Minibinder design against a Bacteroidota nuclear transport factor 2 family protein

The target is a nuclear transport factor 2 family protein from Bacteroidota.

Target sequence: MKYLLAASMLCFCVICHAQSTDEQAIRAVMNQQVTAWNNGDIESFMQTYLKSDSIMFIGHNGITYGWDSTLAHYKRGYPDRATMGKLTFELKELKPLCGNYYFVVGKFMLEREKGNASGHFDLLFKKVAGKWYIVSDHTS

Starting binder: SSEEEEREMARSGMKLLREFVEEAKEKGDRHHMLFLVSVLTFLRGDFRAMGMEEFAREAEEMIRELREALRAQ

Every effect on binding is assessed from computed models of the complex and their interfaces, with nothing measured.

The first step mutates the binder with Glu22→Asp + Asp46→Asn and gives a large predicted gain, becoming the parent sequence. Position 22, in helix 1, has no steady target contact in either form. Position 46, in helix 2, loses its charge but still rests against target Tyr101. Binder Met9 picks up target Leu97 while binder Leu17 lets it go. These small shifts do not explain the gain.

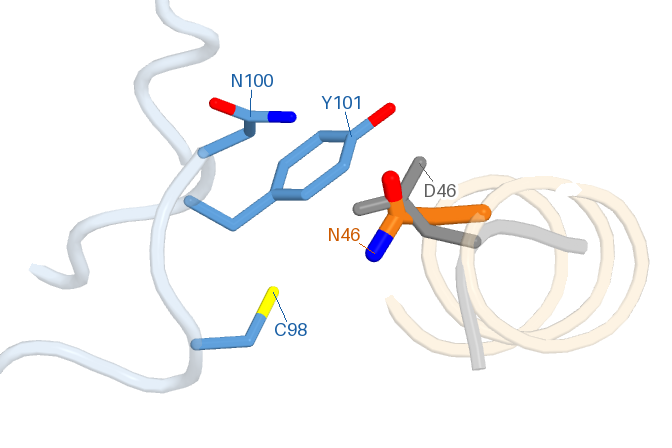
Asp46→Asn near target Cys98, Asn100 and Tyr101, with the old side chain gray, the new one orange and target residues blue. Each close-up shows one of several predicted models, with close polar atoms joined by dashes; the discussion ignores those that don't recur across predictions.

Glu5→Trp + Met9→Val ranks lower than the parent sequence. Position 5 stays off the target. Met9 lies across target Pro96, Leu97 and Cys98, but the shorter valine misses Cys98, and binder Glu6 loses its hydrogen bond to the target's Gly99 backbone. Reduced reach is a plausible cause, though the tryptophan may contribute.

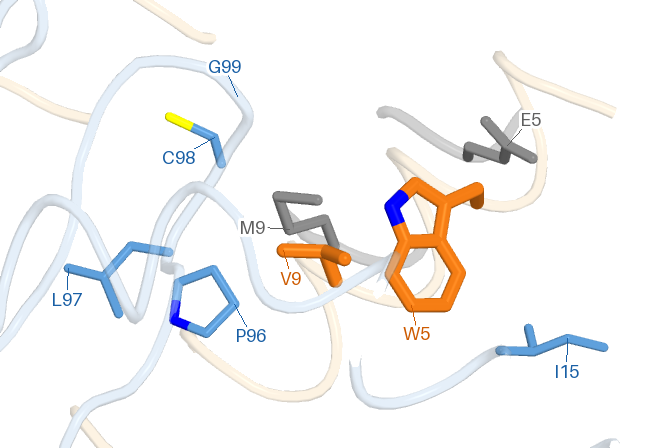
Met9→Val and Glu5→Trp, with target Pro96, Leu97, Cys98 and Gly99.

Phe42→Met is predicted to be tolerated, without displacing the parent sequence. In helix 2, methionine keeps the ring's contacts with target Tyr101, Leu124 and Val135, giving up only Ser54. An aromatic side chain appears unnecessary here.

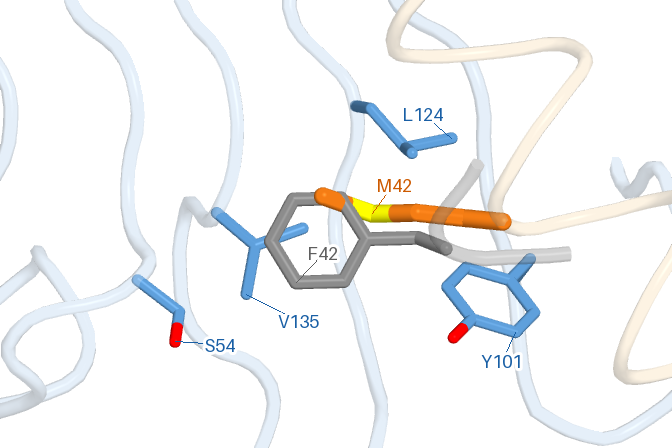
Phe42→Met beside target Ser54, Tyr101, Leu124 and Val135.

With Leu17→Trp + Val39→Gln, computed binding goes down sharply, and the binder cannot be placed reliably. Leu17 only grazes target Leu97 in the parent sequence, while Val39 meets target Leu124. Added bulk at 17 or a polar amide against that leucine could each be responsible.

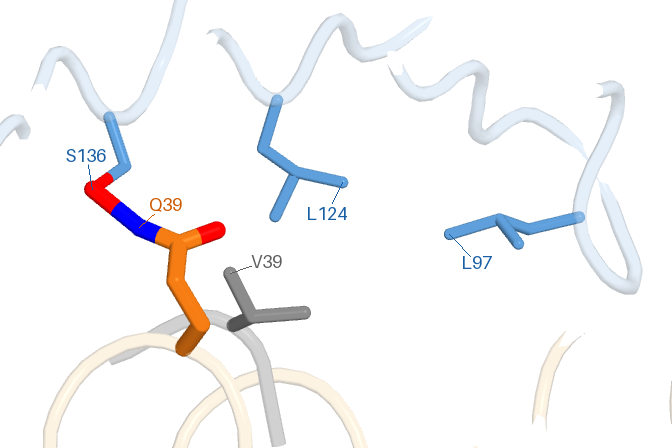
Val39→Gln with target Leu97, Leu124 and Ser136.

Ser38→Tyr + Phe47→Ile also underperforms badly in silico, leaving no trustworthy model of the complex. The original serine sits against target Met56 and hydrogen-bonds to target Ser136, whereas Phe47 just brushes target Cys98. A rigid ring may fit poorly in the serine's place, but its effect is not isolated.

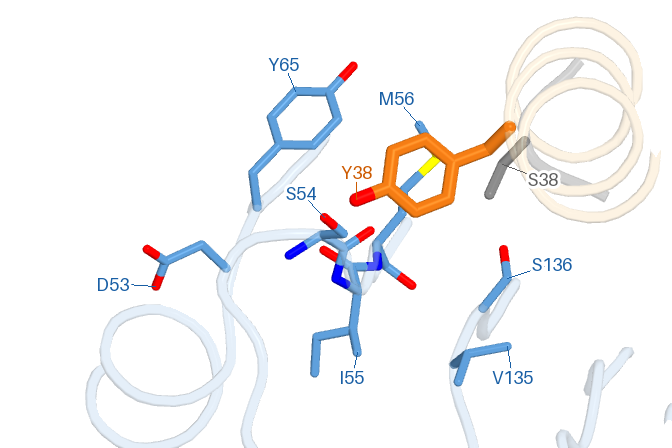
Ser38→Tyr, laid onto the earlier design's pose, near target Ser54, Met56 and Ser136.

Phe42→Asn + Phe47→Leu is predicted to be very damaging. Asn42 hydrogen-bonds to target Tyr101 and keeps Leu124, but loses Ser54 and Val135. Leu47 settles against target Cys98, while binder Leu43 loses target Tyr101. The new contacts evidently do not compensate, perhaps because nonpolar packing around the tyrosine is disturbed.

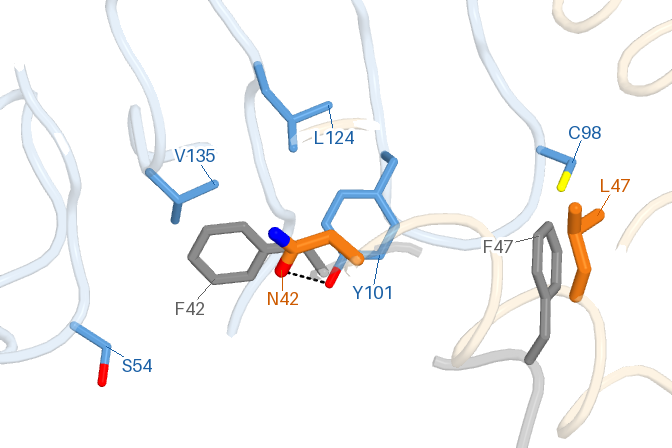
Phe42→Asn and Phe47→Leu with target Cys98, Tyr101, Leu124 and Val135.

A large predicted loss follows Leu43→Val + Asn46→Leu, with the binder's placement left uncertain. In the parent sequence, Leu43 bridges target Leu97 and Tyr101, and Asn46 touches the same tyrosine. Valine may be too short for that bridge, although replacing the polar group at 46 could matter too.

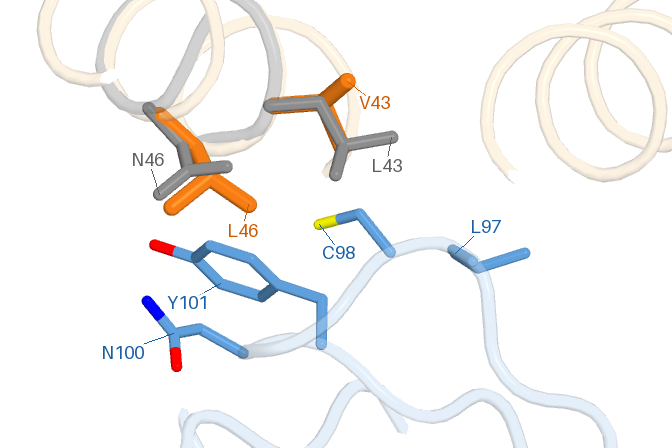
Leu43→Val and Asn46→Leu, laid onto the earlier design's pose, near target Leu97, Asn100 and Tyr101.

Glu5→Phe + Phe42→Leu ranks far lower. Position 5 again makes no steady contact, and Leu42 only skims target Tyr101 and Leu124. Elsewhere, binder Ser38 loses its hydrogen bond to target Ser136, binder Phe35 loses target Leu123, and binder Met9 loses target Leu97. The pattern suggests that the binder sits differently, through either mutation.

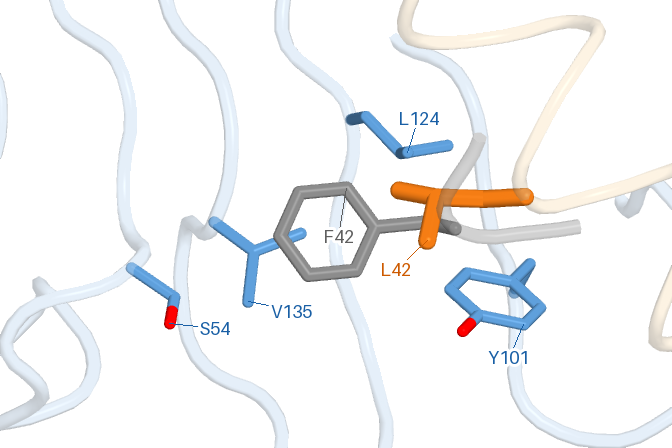
Phe42→Leu beside target Ser54, Tyr101, Leu124 and Val135.

Met9→Gly alone brings a large predicted loss. Methionine covers target Pro96, Leu97 and Cys98, while glycine is scarcely in contact with the first two. Losing that cover probably matters, and glycine's flexibility may also weaken helix 1.

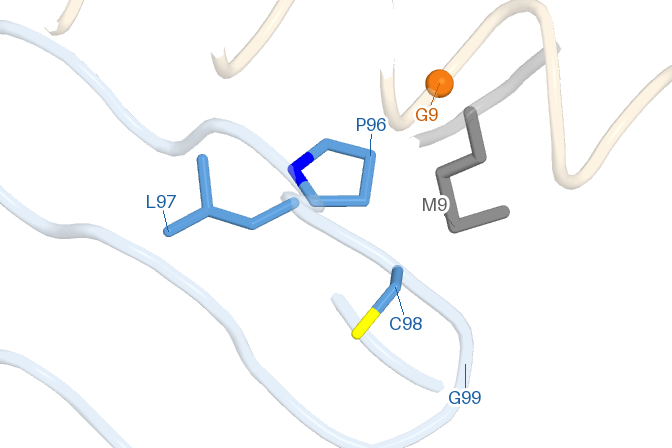
Met9→Gly with target Pro96, Leu97, Cys98 and Gly99.

Ser38→Ile + Asn46→Tyr sends computed binding far down and yields no dependable pose. Isoleucine cannot make the serine's hydrogen bond to target Ser136, and tyrosine adds a large ring where Asn46 meets target Tyr101. Either could disrupt the fit.

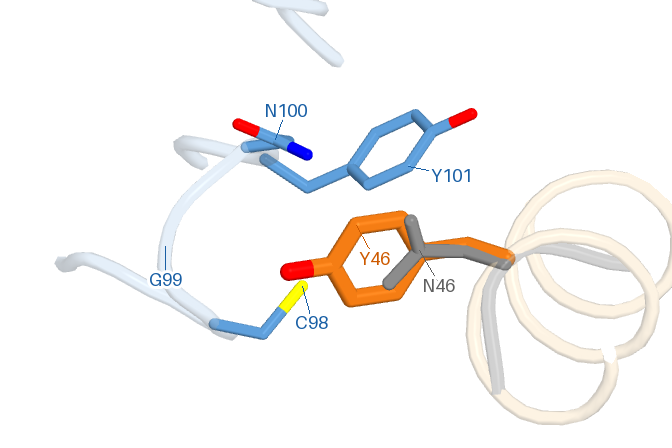
Asn46→Tyr, laid onto the earlier design's pose, near target Cys98, Gly99, Asn100 and Tyr101.

Leu43→Ile underperforms the parent sequence in silico. Both side chains touch target Leu97 and Tyr101, so the contacts offer no explanation. Isoleucine branches closer to the backbone, which may suit this space or the helix less well.

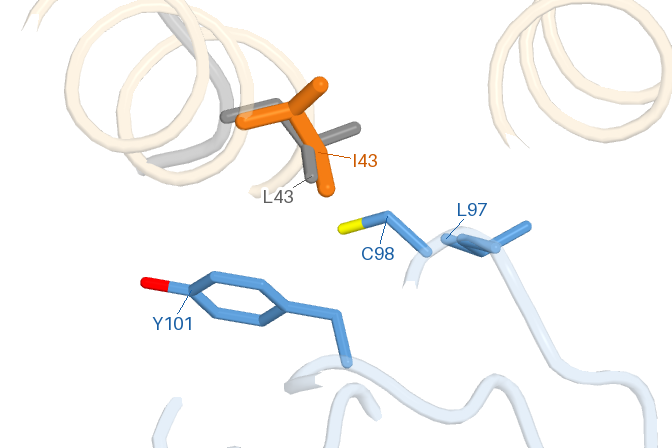
Leu43→Ile with target Leu97, Cys98 and Tyr101.

Phe42→His + Leu43→Glu is predicted to be strongly damaging. His42 hydrogen-bonds to target Tyr101 but gives up Ser54 and Val135. Glu43 keeps target Leu97, loses Tyr101 and bonds to the Cys98 backbone, as binder Asn46 now does too. Binder Glu6 loses its bond to target Gly99. Putting polar groups on this largely hydrophobic patch probably costs more than their hydrogen bonds return.

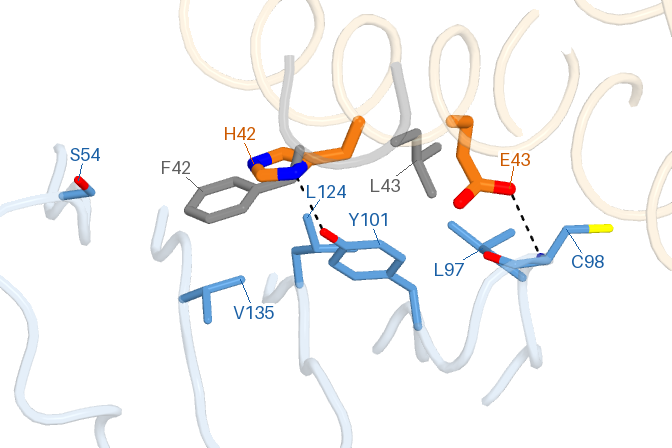
Phe42→His and Leu43→Glu with target Leu97, Cys98, Tyr101 and Leu124.

His31→Asn + Phe42→Ala ranks higher and becomes the parent sequence. In helix 2, Asn31 keeps target Ile58 and trades contact with His138 for a hydrogen bond to the backbone of Gly59, in a target loop. Ala42 retains only target Tyr101, while binder Leu16 and Leu17 gain target Phe103, and Leu17 regains Leu97. The new bond or a closer approach of helix 1 may help, but neither mutation can be credited alone. Position 42 evidently need not be large.

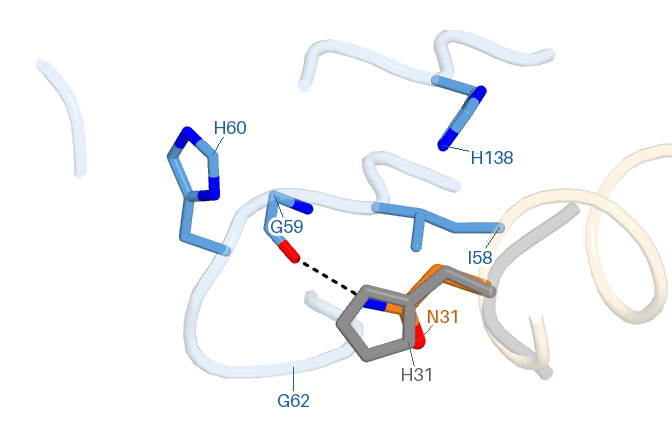
His31→Asn near target Ile58, Gly59, His60 and His138.

Met9→Gln + Phe20→Gln leaves computed binding about level and is not kept. Gln9 touches only target Pro96. In helix 1, Gln20 keeps target Phe103, loses Val105 and hydrogen-bonds to Asp122, while binder His32 loses its own bond to that aspartate. Binder Glu6 releases target Gly99, and binder Asn46 and Met50 engage target Cys98. These exchanges may roughly cancel.

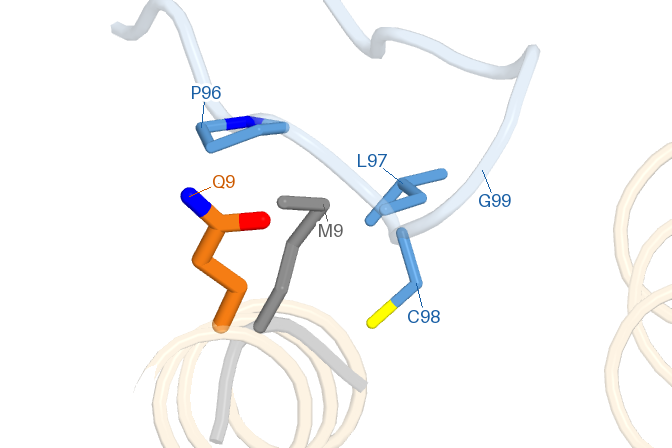
Met9→Gln with target Pro96, Leu97, Cys98 and Gly99.

Leu16→Met + Ser38→Arg is predicted to be tolerated, and the parent sequence stays. Met16 preserves the leucine's contacts with target Lys95 and Phe103. Arg38 still lies against target Met56, replacing the hydrogen bond to Ser136 with one to the Ser54 backbone. Size alone therefore seems not to limit position 38, where a flexible polar side chain can find another partner.

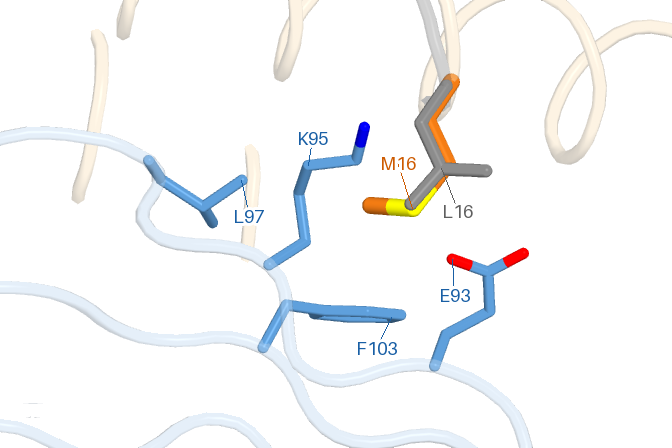
Leu16→Met with target Glu93, Lys95, Leu97 and Phe103.

The reversion Asn46→Asp ranks about the same, so asparagine stays. Aspartate keeps target Tyr101, adds Cys98 and hydrogen-bonds to Asn100, while binder Glu6 loses contact with Cys98. Charge at 46 matters little in this background, which cautions against crediting the first step's gain to Asp46→Asn alone.

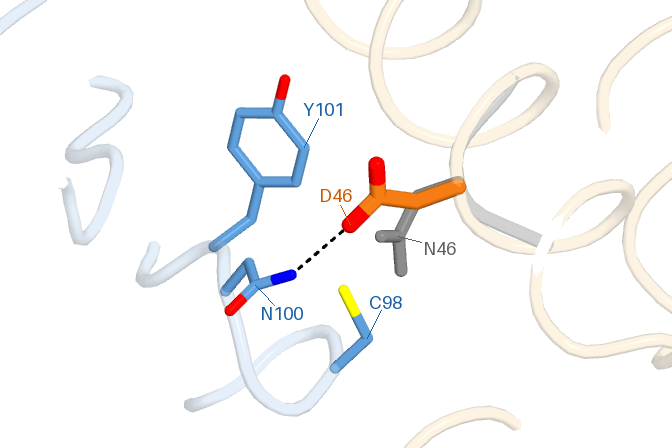
Asn46→Asp, with the old binder laid onto the new pose, near target Cys98, Asn100 and Tyr101.

Phe20→Tyr + Phe35→Leu produces a large predicted loss and no reliable docking. In the parent sequence, Phe20 meets target Phe103 and Val105, and Phe35 spreads over target Phe103, Asp122, Leu123, Ser136, Asp137 and His138. Leucine probably cannot cover that stretch of sheet, though the added hydroxyl at 20 may share the blame.

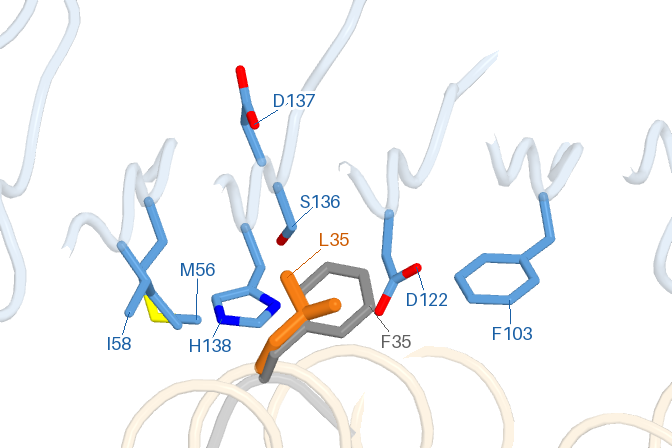
Phe35→Leu with target Phe103, Asp122, Ser136, Asp137 and His138.

Leu16→Phe is predicted to be advantageous and is carried forward. The ring keeps target Lys95 and Phe103 and extends to Glu93, while binder Val39 also gains target Phe103. Its broad face likely covers the neighboring ring and the nonpolar stems of the charged side chains better than leucine does.

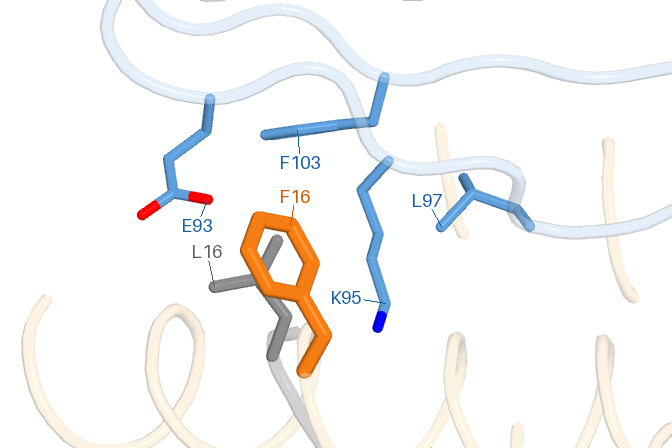
Leu16→Phe with target Glu93, Lys95, Leu97 and Phe103.

Val39→Phe + Leu43→Trp ranks far lower, with no credible placement of the binder. The original valine fits against target Phe103 and Leu124, and the leucine against target Leu97 and Tyr101. Large rings a helical turn apart probably overfill this space, though neither is tested alone.

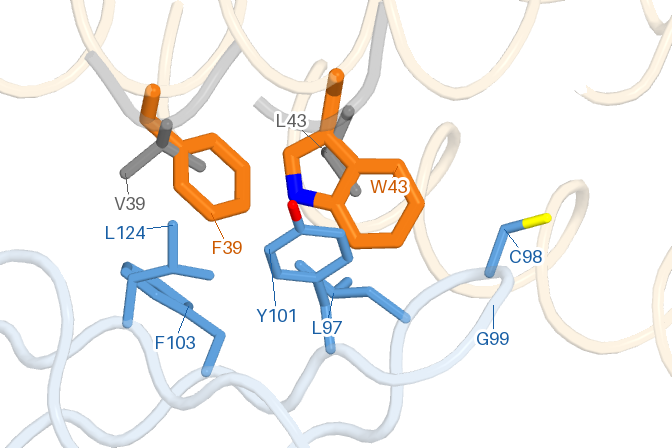
Leu43→Trp and Val39→Phe with target Leu97, Tyr101, Phe103 and Leu124.

The best design carries Leu16→Phe + Glu22→Asp + His31→Asn + Phe42→Ala + Asp46→Asn. It ranks far higher than the start, and its interface is predicted with confidence.

Final binder: SSEEEEREMARSGMKFLREFVDEAKEKGDRNHMLFLVSVLTALRGNFRAMGMEEFAREAEEMIRELREALRAQ

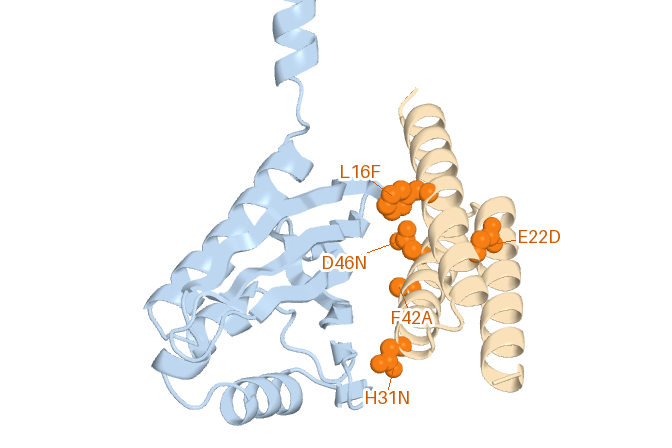
The final complex, with the target pale blue, the binder pale orange and side chains that differ from the start as orange spheres.

The predictions favor a binder whose two helices cover the target's strands with nonpolar side chains of suitable shape. On helix 1, they favor phenylalanine at 16, against target Glu93, Lys95 and Phe103, and a long side chain at 9 for the target's Pro96 to Cys98 stretch. Binder Leu17 and Phe20 add cover around target Phe103, although glutamine at both 9 and 20 is tolerated. On helix 2, Phe35 has the broadest footprint, and Val39 and Leu43 fit the patch formed by target Leu97, Tyr101, Phe103 and Leu124. These are best retained, with the clearest evidence for Leu43, the only one changed alone.

Around this core, the models support polar binder residues with nearby partners: Ser12 with target Lys95, Asn31 with the target's Gly59 backbone, His32 with target Asp122, and Ser38 with target Ser136. Position 46 accepts asparagine or aspartate. Position 42 accepts methionine, or alanine alongside Asn31, whereas the pairs containing asparagine, histidine or leucine there rank far lower.

The predictions argue against glycine at 9 and isoleucine at 43 and, less directly, against shrinking Phe35, placing large or polar groups at 39 and 43, or placing bulky hydrophobic groups at 38 and 46. Extra hydrogen bonds around target Cys98 and Tyr101 bring no predicted gain in any variant that forms them.